# Mutating a nanobody against a Tylenchomorpha protein-tyrosine-phosphatase

The target is a protein-tyrosine-phosphatase from Tylenchomorpha.

Target sequence: MFVPPKVPEEKPQKPTILFSICEIRPHLFIAGYGAITEKKLKDHGITHVVDCTNIPKSKCYEGIEYFDVPVDDSEMGRLNKYFESSAEFIEQAKSKGGKTIVYCAAGVSRSAALCMVYLMISEKITLEESYIVVCRARPLIAPNNGFWRQMIDFEKEKTGQNTVQLLKGMNRPVPSVYLNKSKIIGST

Starting nanobody, numbered sequentially along the chain: QVQLQESGGGLVQAGGSLRLSCKASGITFTFDAMTWYRQAPGKERELVALIFSNGSTETVDSVKGRFTISRDNVQNTVYLEMNNLKPEDTAVYYCNAGEFEEEDEYWGQGTQVTVSS

The two are predicted to dock like this:
Amino acid sequence: MFVPPKVPEEKPQKPTILFSICEIRPHLFIAGYGAITEKKLKDHGITHVVDCTNIPKSKCYEGIEYFDVPVDDSEMGRLNKYFESSAEFIEQAKSKGGKTIVYCAAGVSRSAALCMVYLMISEKITLEESYIVVCRARPLIAPNNGFWRQMIDFEKEKTGQNTVQLLKGMNRPVPSVYLNKSKIIGST
Amino acid sequence: QVQLQESGGGLVQAGGSLRLSCKASGITFTFDAMTWYRQAPGKERELVALIFSNGSTETVDSVKGRFTISRDNVQNTVYLEMNNLKPEDTAVYYCNAGEFEEEDEYWGQGTQVTVSS
């Protein structure tokens, strides 16, 4: 009777956000590796990829330019080494009328951080504002705390601002922007 | 018809361990990705861990070092080993599976995990 299965709905369901390609800007998309197929990339008009999965022999499709960010999703990962170069790759694609997708394994940490940094650089917005933009497009994003520290340091270095803080929590620090997440998602 | 069935939830004391299982039935193929999510009362559903068919895994920061995802392709089962459980891990845990090319995605009904202090 009750049946656990929302699974057997008769018509195709849209994928959940994990398996979806999410649009941040007309030229900028974010996803997890599970959403990446040649058909989906072509249907979105993707010309450039920032691949931050760090997976050996990761998929590469003909006609697409790739920028590899071989960083693991760990607090020890040096993602900041690629902040400016990945942002330049995305901006160069945009200047040619191209579209870039940024993806990592689950589309929640590495790709989210790089998209947030790109928006800070290209749109001259704060780290807090960049989180709001990316989170509205992909509510699952949650960069690890090492990446948060790197982005916070980057904002301070480039602008002198400190708009996100890692708040002391019970067992680990929590980024201040997470306190307003339900308001961010619900406001649009 | 494809179905995902979670099991292994229950009540456990803080510091304890549980092993969740999610068995897929009604299929003759291997999913490209299988994922555990959780949702606590009043909170948004959040990713916990993910495993691809090639064995690559990802675990979110809040549970890294305590939770491990694995899969058994012969039994079409994905596992979540949860160690050093804390009250904040209390939630309904959901299994999800999907295929890249087919855009098909399946959800289990969830299994309750309750961690008492």
């Amino acid at each position: 009777m009750f049946v656990p299965p929302k699974v057997p709905e008769e018509k195709p369901q849209k994928p959940t956000i994990l398996f979806s390609i999410c649009e941040i800007r007309p030229h900028l998309f974010i996803a997890g590796y599970g959403a990446i197929t040649e058909k989906k990339l072509k249907d979105h008009g993707i010309t450039h990829v920032v691949d931050c999965t760090n997976i050996p022999k990761s998929k590469c499709y003909e006609g697409i330019e790739y920028f590899d960010v071989p960083v693991d999703d760990s607090e020890m990962g040096r993602l900041n080494k690629y902040f400016e170069s990945s942002a330049e790759f995305i901006e160069q694609a945009k200047s040619k009328g191209g579209k870039t997708i940024v993806y990592c394994a689950a589309g929640v940490s590495r790709s989210a951080a790089l998209c947030m940094v790109y928006l800070m650089i290209s749109e001259k917005i704060t780290l807090e504002e960049s989180y709001i933009v990316v989170c509205r497009a992909r509510p699952l994003i949650a960069p690890n705390n090492g990446f948060w520290r790197q982005m916070i340091d980057f904002e301070k270095e480039k602008t002198g601002q400190n708009t996100v803080q890692l708040l002391k929590g019970m067992n680990r620090p929590v980024p201040s922007v997470y306190l307003n997440k339900s308001k961010i998602i619900g406001s649009t | 018809q494809v179905q995902l069935q979670e099991s292994g939830g229950g009540l456990v004391q803080a510091g304890g361990s549980l092993r969740l299982s999610c068995k897929a039935s009604g299929i003759t193929f291997t999913f490209d990705a299988m994922t555990w999510y959780r949702q606590a009362p009043g909170k948004e559903r959040e990713l916990v861990a993910l495993i691809f068919s090639n064995g690559s895994t990802e675990t979110v920061d809040s549970v890294k070092g305590r939770f491990t995802i694995s899969r058994d392709n012969v039994q079409n089962t994905v596992y979540l080993e949860m160690n050093n459980l804390k009250p904040e891990d209390t939630a309904v845990y959901y299994c999800n599976a999907g295929e890249f090319e087919e855009e098909d995605e399946y959800w289990g009904q969830g299994t309750q995990v309750t961690v008492s202090s």

None of these binders has been made or tested, and all structures and binding effects are computed predictions.

## G to W at position 98

This CDR3 variant is predicted to be a weaker binder than the parent sequence, the best design so far. The binder's G98 only grazes target F19, and with tryptophan there is no reliable model of the complex. The large double ring may be hard to accommodate.

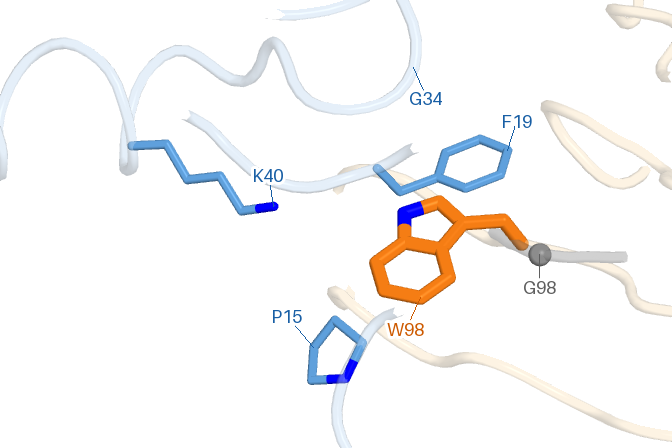
G to W at position 98 beside target P15, F19, G34 and K40, with the old side chain gray, the new one orange and target residues blue. The close-ups each come from a single predicted structure, whose polar contacts are dashed; the description keeps to bonds found in a majority of the models.

## L to F at position 50, N to I at 54, F to Y at 100 and E to R at 103

Summary for these CDR2 and CDR3 mutations: a predicted setback. In the parent sequence, L50 rests on target A106, F100 on target Y33 and G34, and E103 on target K40, while binder N54 makes no lasting contact. The variant cannot be placed with confidence. Arginine might repel target K40, but no mutation is isolated.

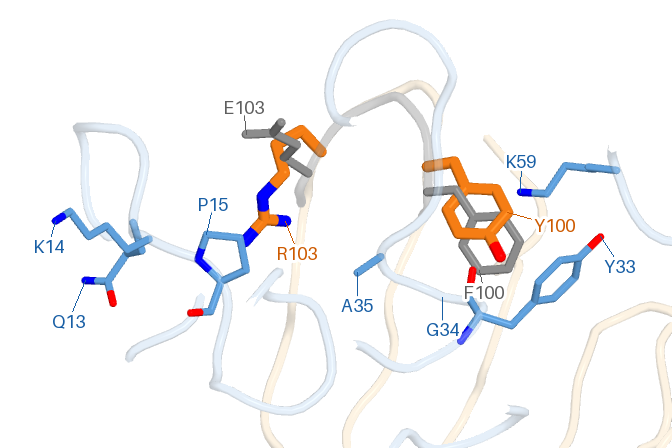
F to Y at position 100 and E to R at 103, overlaid on the parent's pose near target Y33, G34 and K59.

## F to W at position 100

When this mutation is introduced into CDR3, predicted binding is weakened. The binder's F100 lies against target Y33 and G34, whereas tryptophan leaves the binding arrangement uncertain. This surface may have little room for a bigger ring.

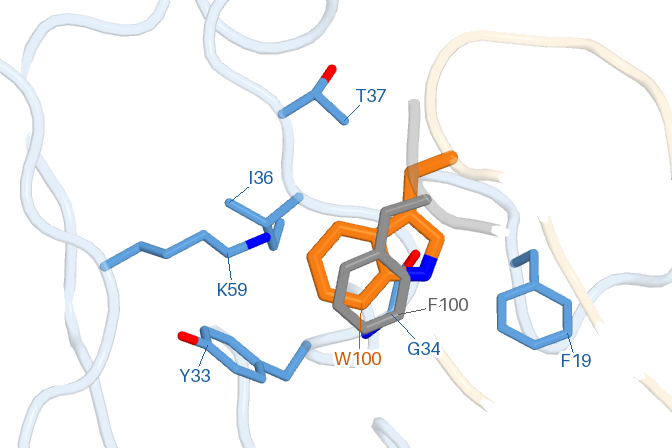
F to W at position 100, with target F19, Y33, G34 and T37.

## G to F at position 98

This variant is predicted to be a much stronger binder than the parent sequence, and replaces it. Where glycine hardly reaches target F19, phenylalanine packs against both P15 and F19. The binder shifts, adding contacts from its L47, L50 and E58 to target L18, F19 and A106, respectively. A single ring probably covers this nonpolar patch without the crowding that tryptophan may cause.

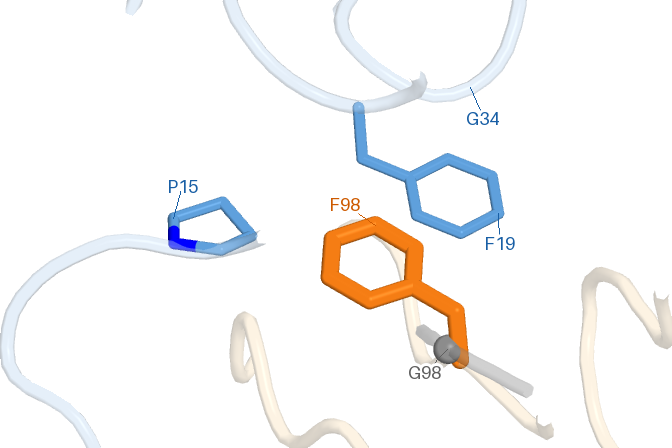
G to F at position 98, with target P15, F19 and G34.

## F to I at position 52, S to D at 56 and T to I at 57

Summary for these CDR2 mutations: a large predicted setback. Binder position 52 keeps target Y33 but trades A105 for I55. The binder's D56, replacing a barely engaged serine, forms a salt bridge with target R110, though close to the like-charged D72. Binder I57 adds a backbone hydrogen bond to R110. Elsewhere, packing on target T16 and L18 is reduced, which may outweigh these gains.

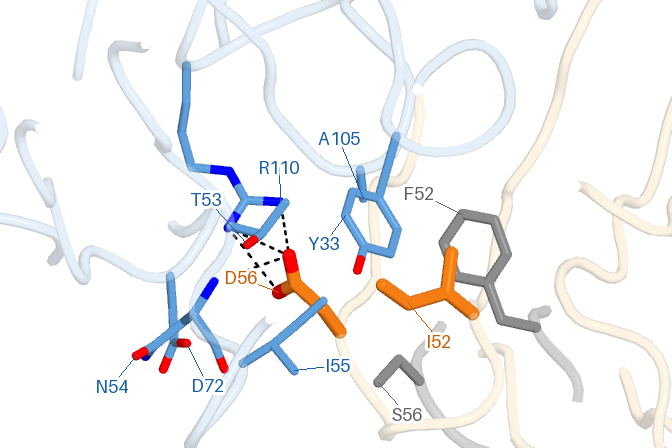
S to D at position 56 and F to I at 52, with target Y33, I55, D72 and R110.

## A to I at position 33, F to M at 52 and E to N at 58

When these mutations are introduced, predicted binding is greatly weakened. In the parent sequence, CDR1's A33 touches target F19, F52 packs on target Y33 and A105, and E58 pairs with target R110. The variant yields no dependable pose, so the cause remains open.

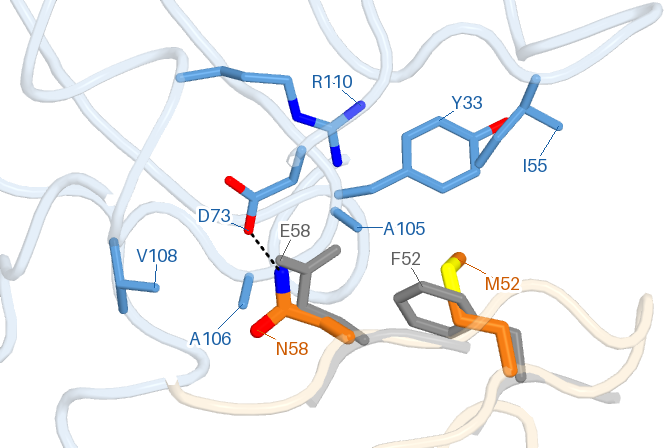
E to N at position 58 and F to M at 52, with target Y33, D73, A105 and R110.

## F to L at position 52, F to A at 98 and E to D at 99

This variant is expected to be a much weaker binder than the parent sequence. Binder L52 merely brushes target Y33 and I55, A98 gives up the packing on target P15 and F19, and position 99 stays disengaged. The binder moves and loses further contact with target L18 and F19. New hydrogen bonds from its E58 to the target backbone apparently cannot compensate.

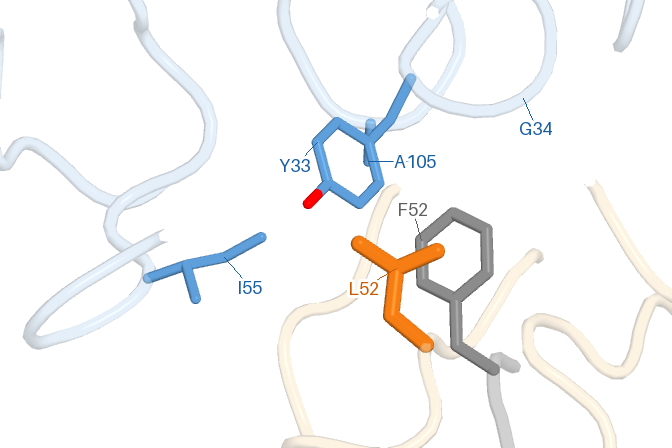
F to L at position 52, with target Y33, G34, I55 and A105.

## T to G at position 35, N to D at 54, F to Y at 100 and D to N at 104

Summary for these mutations across all three CDRs: a large predicted setback. In the parent sequence, T35 packs on target L18, N54 skims target I55, F100 meets target G34, and D104 forms a salt bridge with target K11. No trustworthy pose emerges for the variant. Removing a side chain and a charge could both matter.

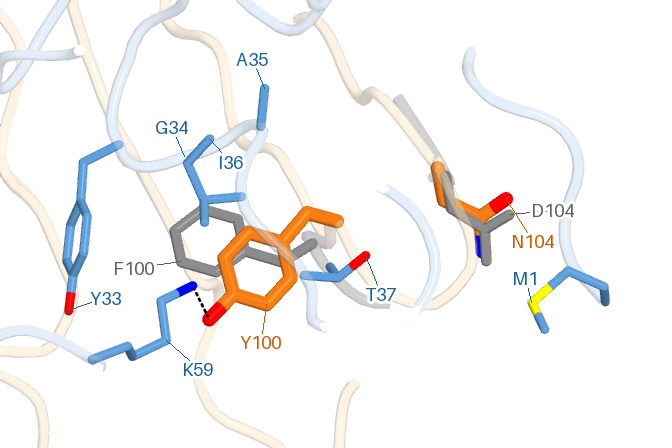
F to Y at position 100 and D to N at 104, with target M1, Y33, G34 and T37.

## F to I at position 52

When this mutation is introduced alone, predicted binding is greatly weakened. Like phenylalanine, isoleucine contacts target Y33 and A105. Farther away, binder T35 loses target L18, while binder E105 and W107 lose contacts with target T16. In this background, the smaller side chain may change how the whole nanobody sits.

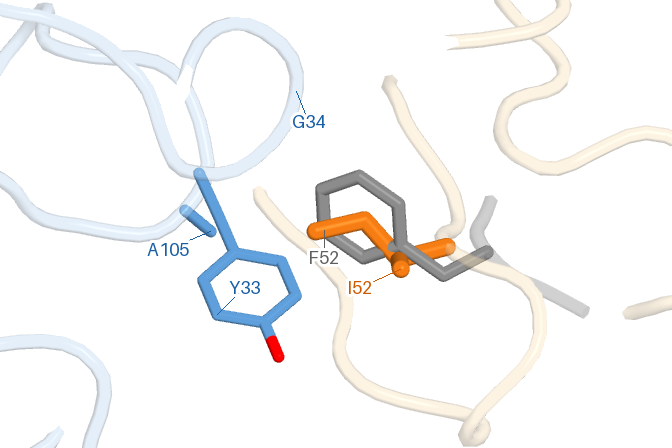
F to I at position 52, with target Y33, G34 and A105.

## S to T at position 56, E to N at 58 and F to Q at 100

This variant is predicted to be a stronger binder than the parent sequence, and all three mutations carry forward. Binder T56 packs on target I55, which serine hardly touches. Binder N58 gives up the salt bridge to target R110 but turns a like-charge encounter with target D73 into a hydrogen bond. The amide of binder Q100 hydrogen-bonds to the backbone of target G34 and I36, which phenylalanine's ring cannot do. Each change is plausible, but their contributions cannot be separated.

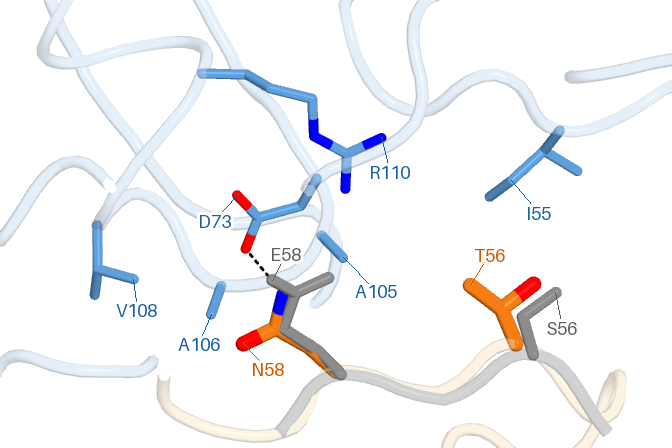
E to N at position 58 and S to T at 56, with target I55, D73, A106 and R110.

## F to I at position 52, S to I at 53, T to D at 56 and N to E at 58

Summary for these CDR2 mutations: a predicted improvement, giving a new parent sequence. Binder I52 loses target G34 but keeps Y33 and A105, and the previously idle position 53 now packs on Y33 too. Binder D56 retains target I55 and adds T53 and a salt bridge to R110. The restored E58 hydrogen-bonds to the backbone of target A105, A106, G107 and S109.

These acids sit near target D72 and D73, but their new partners may offset the repulsion. Isoleucine at 52 is unfavorable alone in an earlier background, so its effect seems to depend on the surrounding residues.

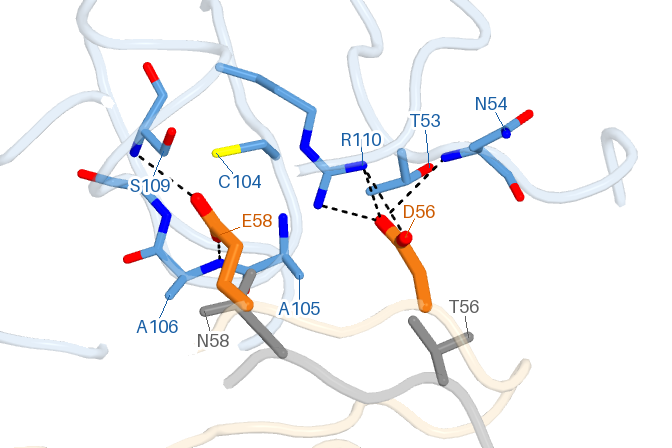
N to E at position 58 and T to D at 56, with target T53, A105, G107, S109 and R110.

## A to S at position 33

When this mutation is introduced into CDR1, predicted binding is greatly weakened. Alanine packs on target F19, while serine only skims F19 and G34. Binder F98 also loses target P15, and binder D56 loses target T53. A polar hydroxyl probably suits this nonpolar spot poorly.

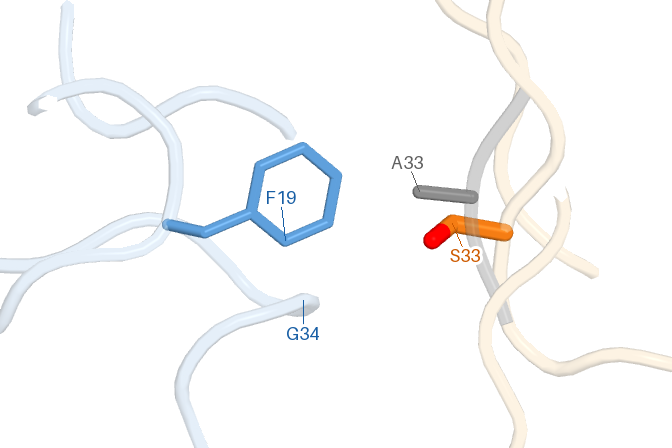
A to S at position 33, with target F19 and G34.

## D to Y at position 32, L to N at 50 and I to T at 53

This variant is expected to be a much weaker binder than the parent sequence. Binder L50 spans target L18, F19, A105 and A106, but asparagine keeps only A106. Binder T53 barely reaches target Y33, and binder Y32 loses the aspartate's faint contact with it. Reduced hydrophobic packing is a likely cause, though no single mutation can be blamed.

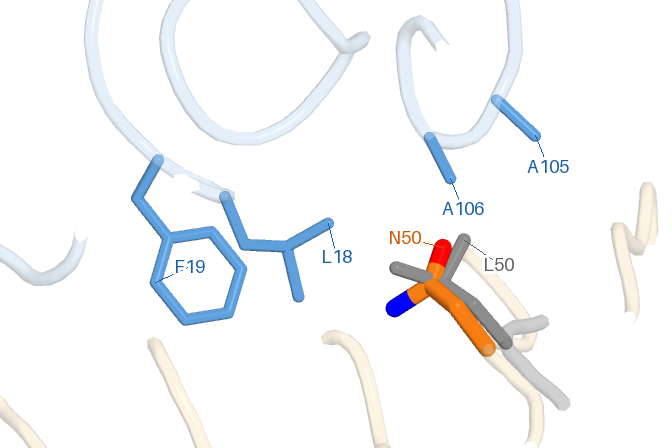
L to N at position 50, with target L18, F19, A105 and A106.

## E to R at position 105

Summary for this CDR3 mutation: a large predicted setback. The binder's glutamate packs on target P15 and F19 and hydrogen-bonds to both the backbone and side chain of T16. With arginine, no credible pose is found. A longer, positive side chain that donates hydrogen bonds presumably cannot replace this acceptor.

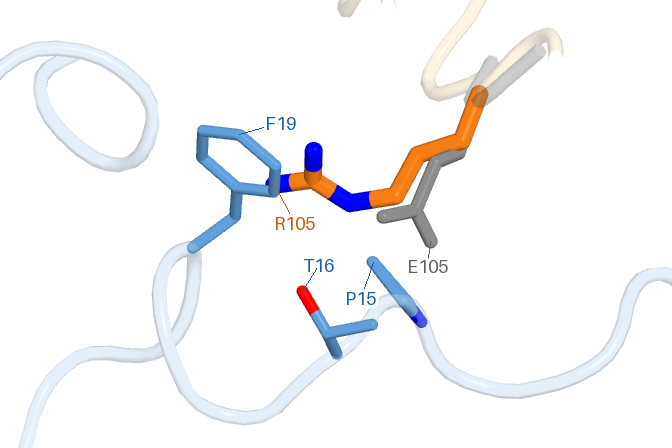
E to R at position 105, overlaid on the parent's pose beside target P15, T16 and F19.

## I to P at position 52

When this mutation is introduced, predicted binding is weakened. Proline keeps isoleucine's contacts with target Y33 and A105. However, binder I53 and Q100 lose contacts with Y33, and binder E103 loses its packing on target K40. Despite some new contacts nearby, proline's constrained backbone may position CDR2 less well.

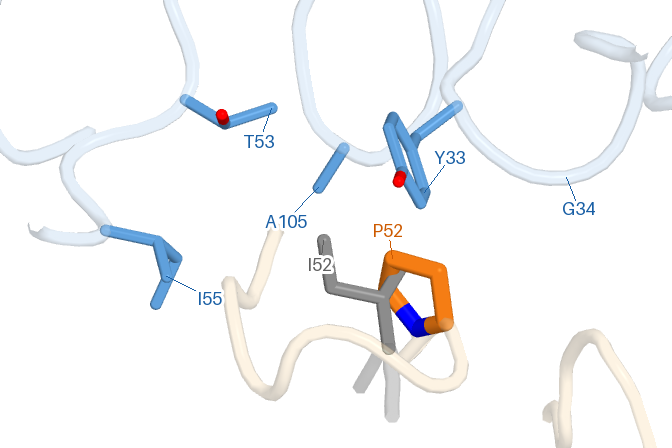
I to P at position 52, with target Y33, I55 and A105.

## L to G at position 50, I to L at 52, N to F at 54 and D to E at 56

This variant is predicted to be a much weaker binder than the parent sequence. The mutations alter CDR2 residues that contact target L18, F19, Y33, I55 and R110, and the complex can no longer be modelled reliably. Losing the binder's L50 side chain is one possible cause.

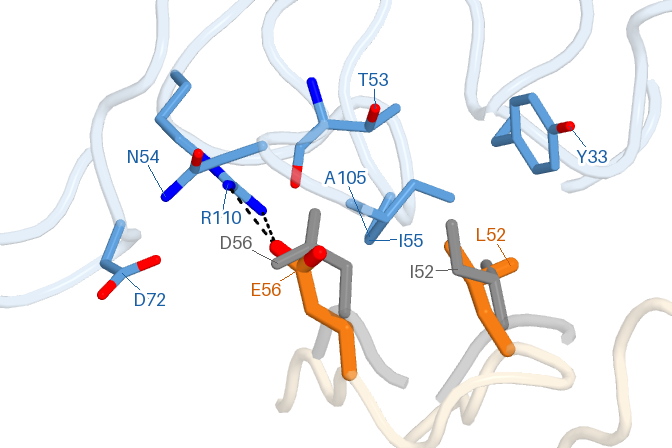
D to E at position 56 and I to L at 52, with target Y33, I55, D72 and R110.

## What this target wants from a binder

The best design carries I52, I53, D56, F98 and Q100 in place of the starting residues. Its modelled interface is confident, and it is predicted to bind much more strongly than the starting nanobody.

Final sequence: QVQLQESGGGLVQAGGSLRLSCKASGITFTFDAMTWYRQAPGKERELVALIIINGDTETVDSVKGRFTISRDNVQNTVYLEMNNLKPEDTAVYYCNAFEQEEEDEYWGQGTQVTVSS

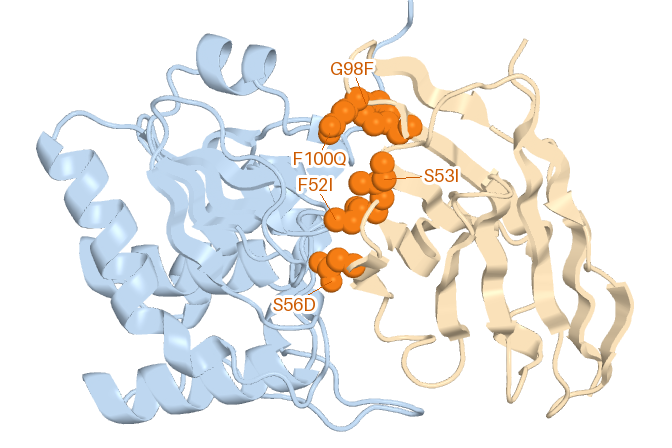
The final complex, with the target pale blue, the binder pale orange and side chains that differ from the start as orange spheres.

The predictions favor nonpolar cover for target P15, L18 and F19. The clearest gain comes from phenylalanine at binder position 98, alongside alanine at 33 and leucine at 50. Target Y33 takes hydrophobic side chains at binder positions 52 and 53, with isoleucine at 52 favored only as part of a combination.

Polar contacts complete the modelled interface. Binder D56 pairs with target R110, E58 engages the backbone from target A105 to S109, and Q100 meets the backbone around target G34. Support for these three comes only from combined mutations. Binder E103 pairs with target K40, and E105 accepts hydrogen bonds from target T16.

The predictions argue against tryptophan at binder position 98 or 100, serine at 33, proline at 52 and arginine at 105. They also disfavor combinations that shrink L50 or F98, or that gain contacts in CDR2 while giving up those around target T16, L18 and F19.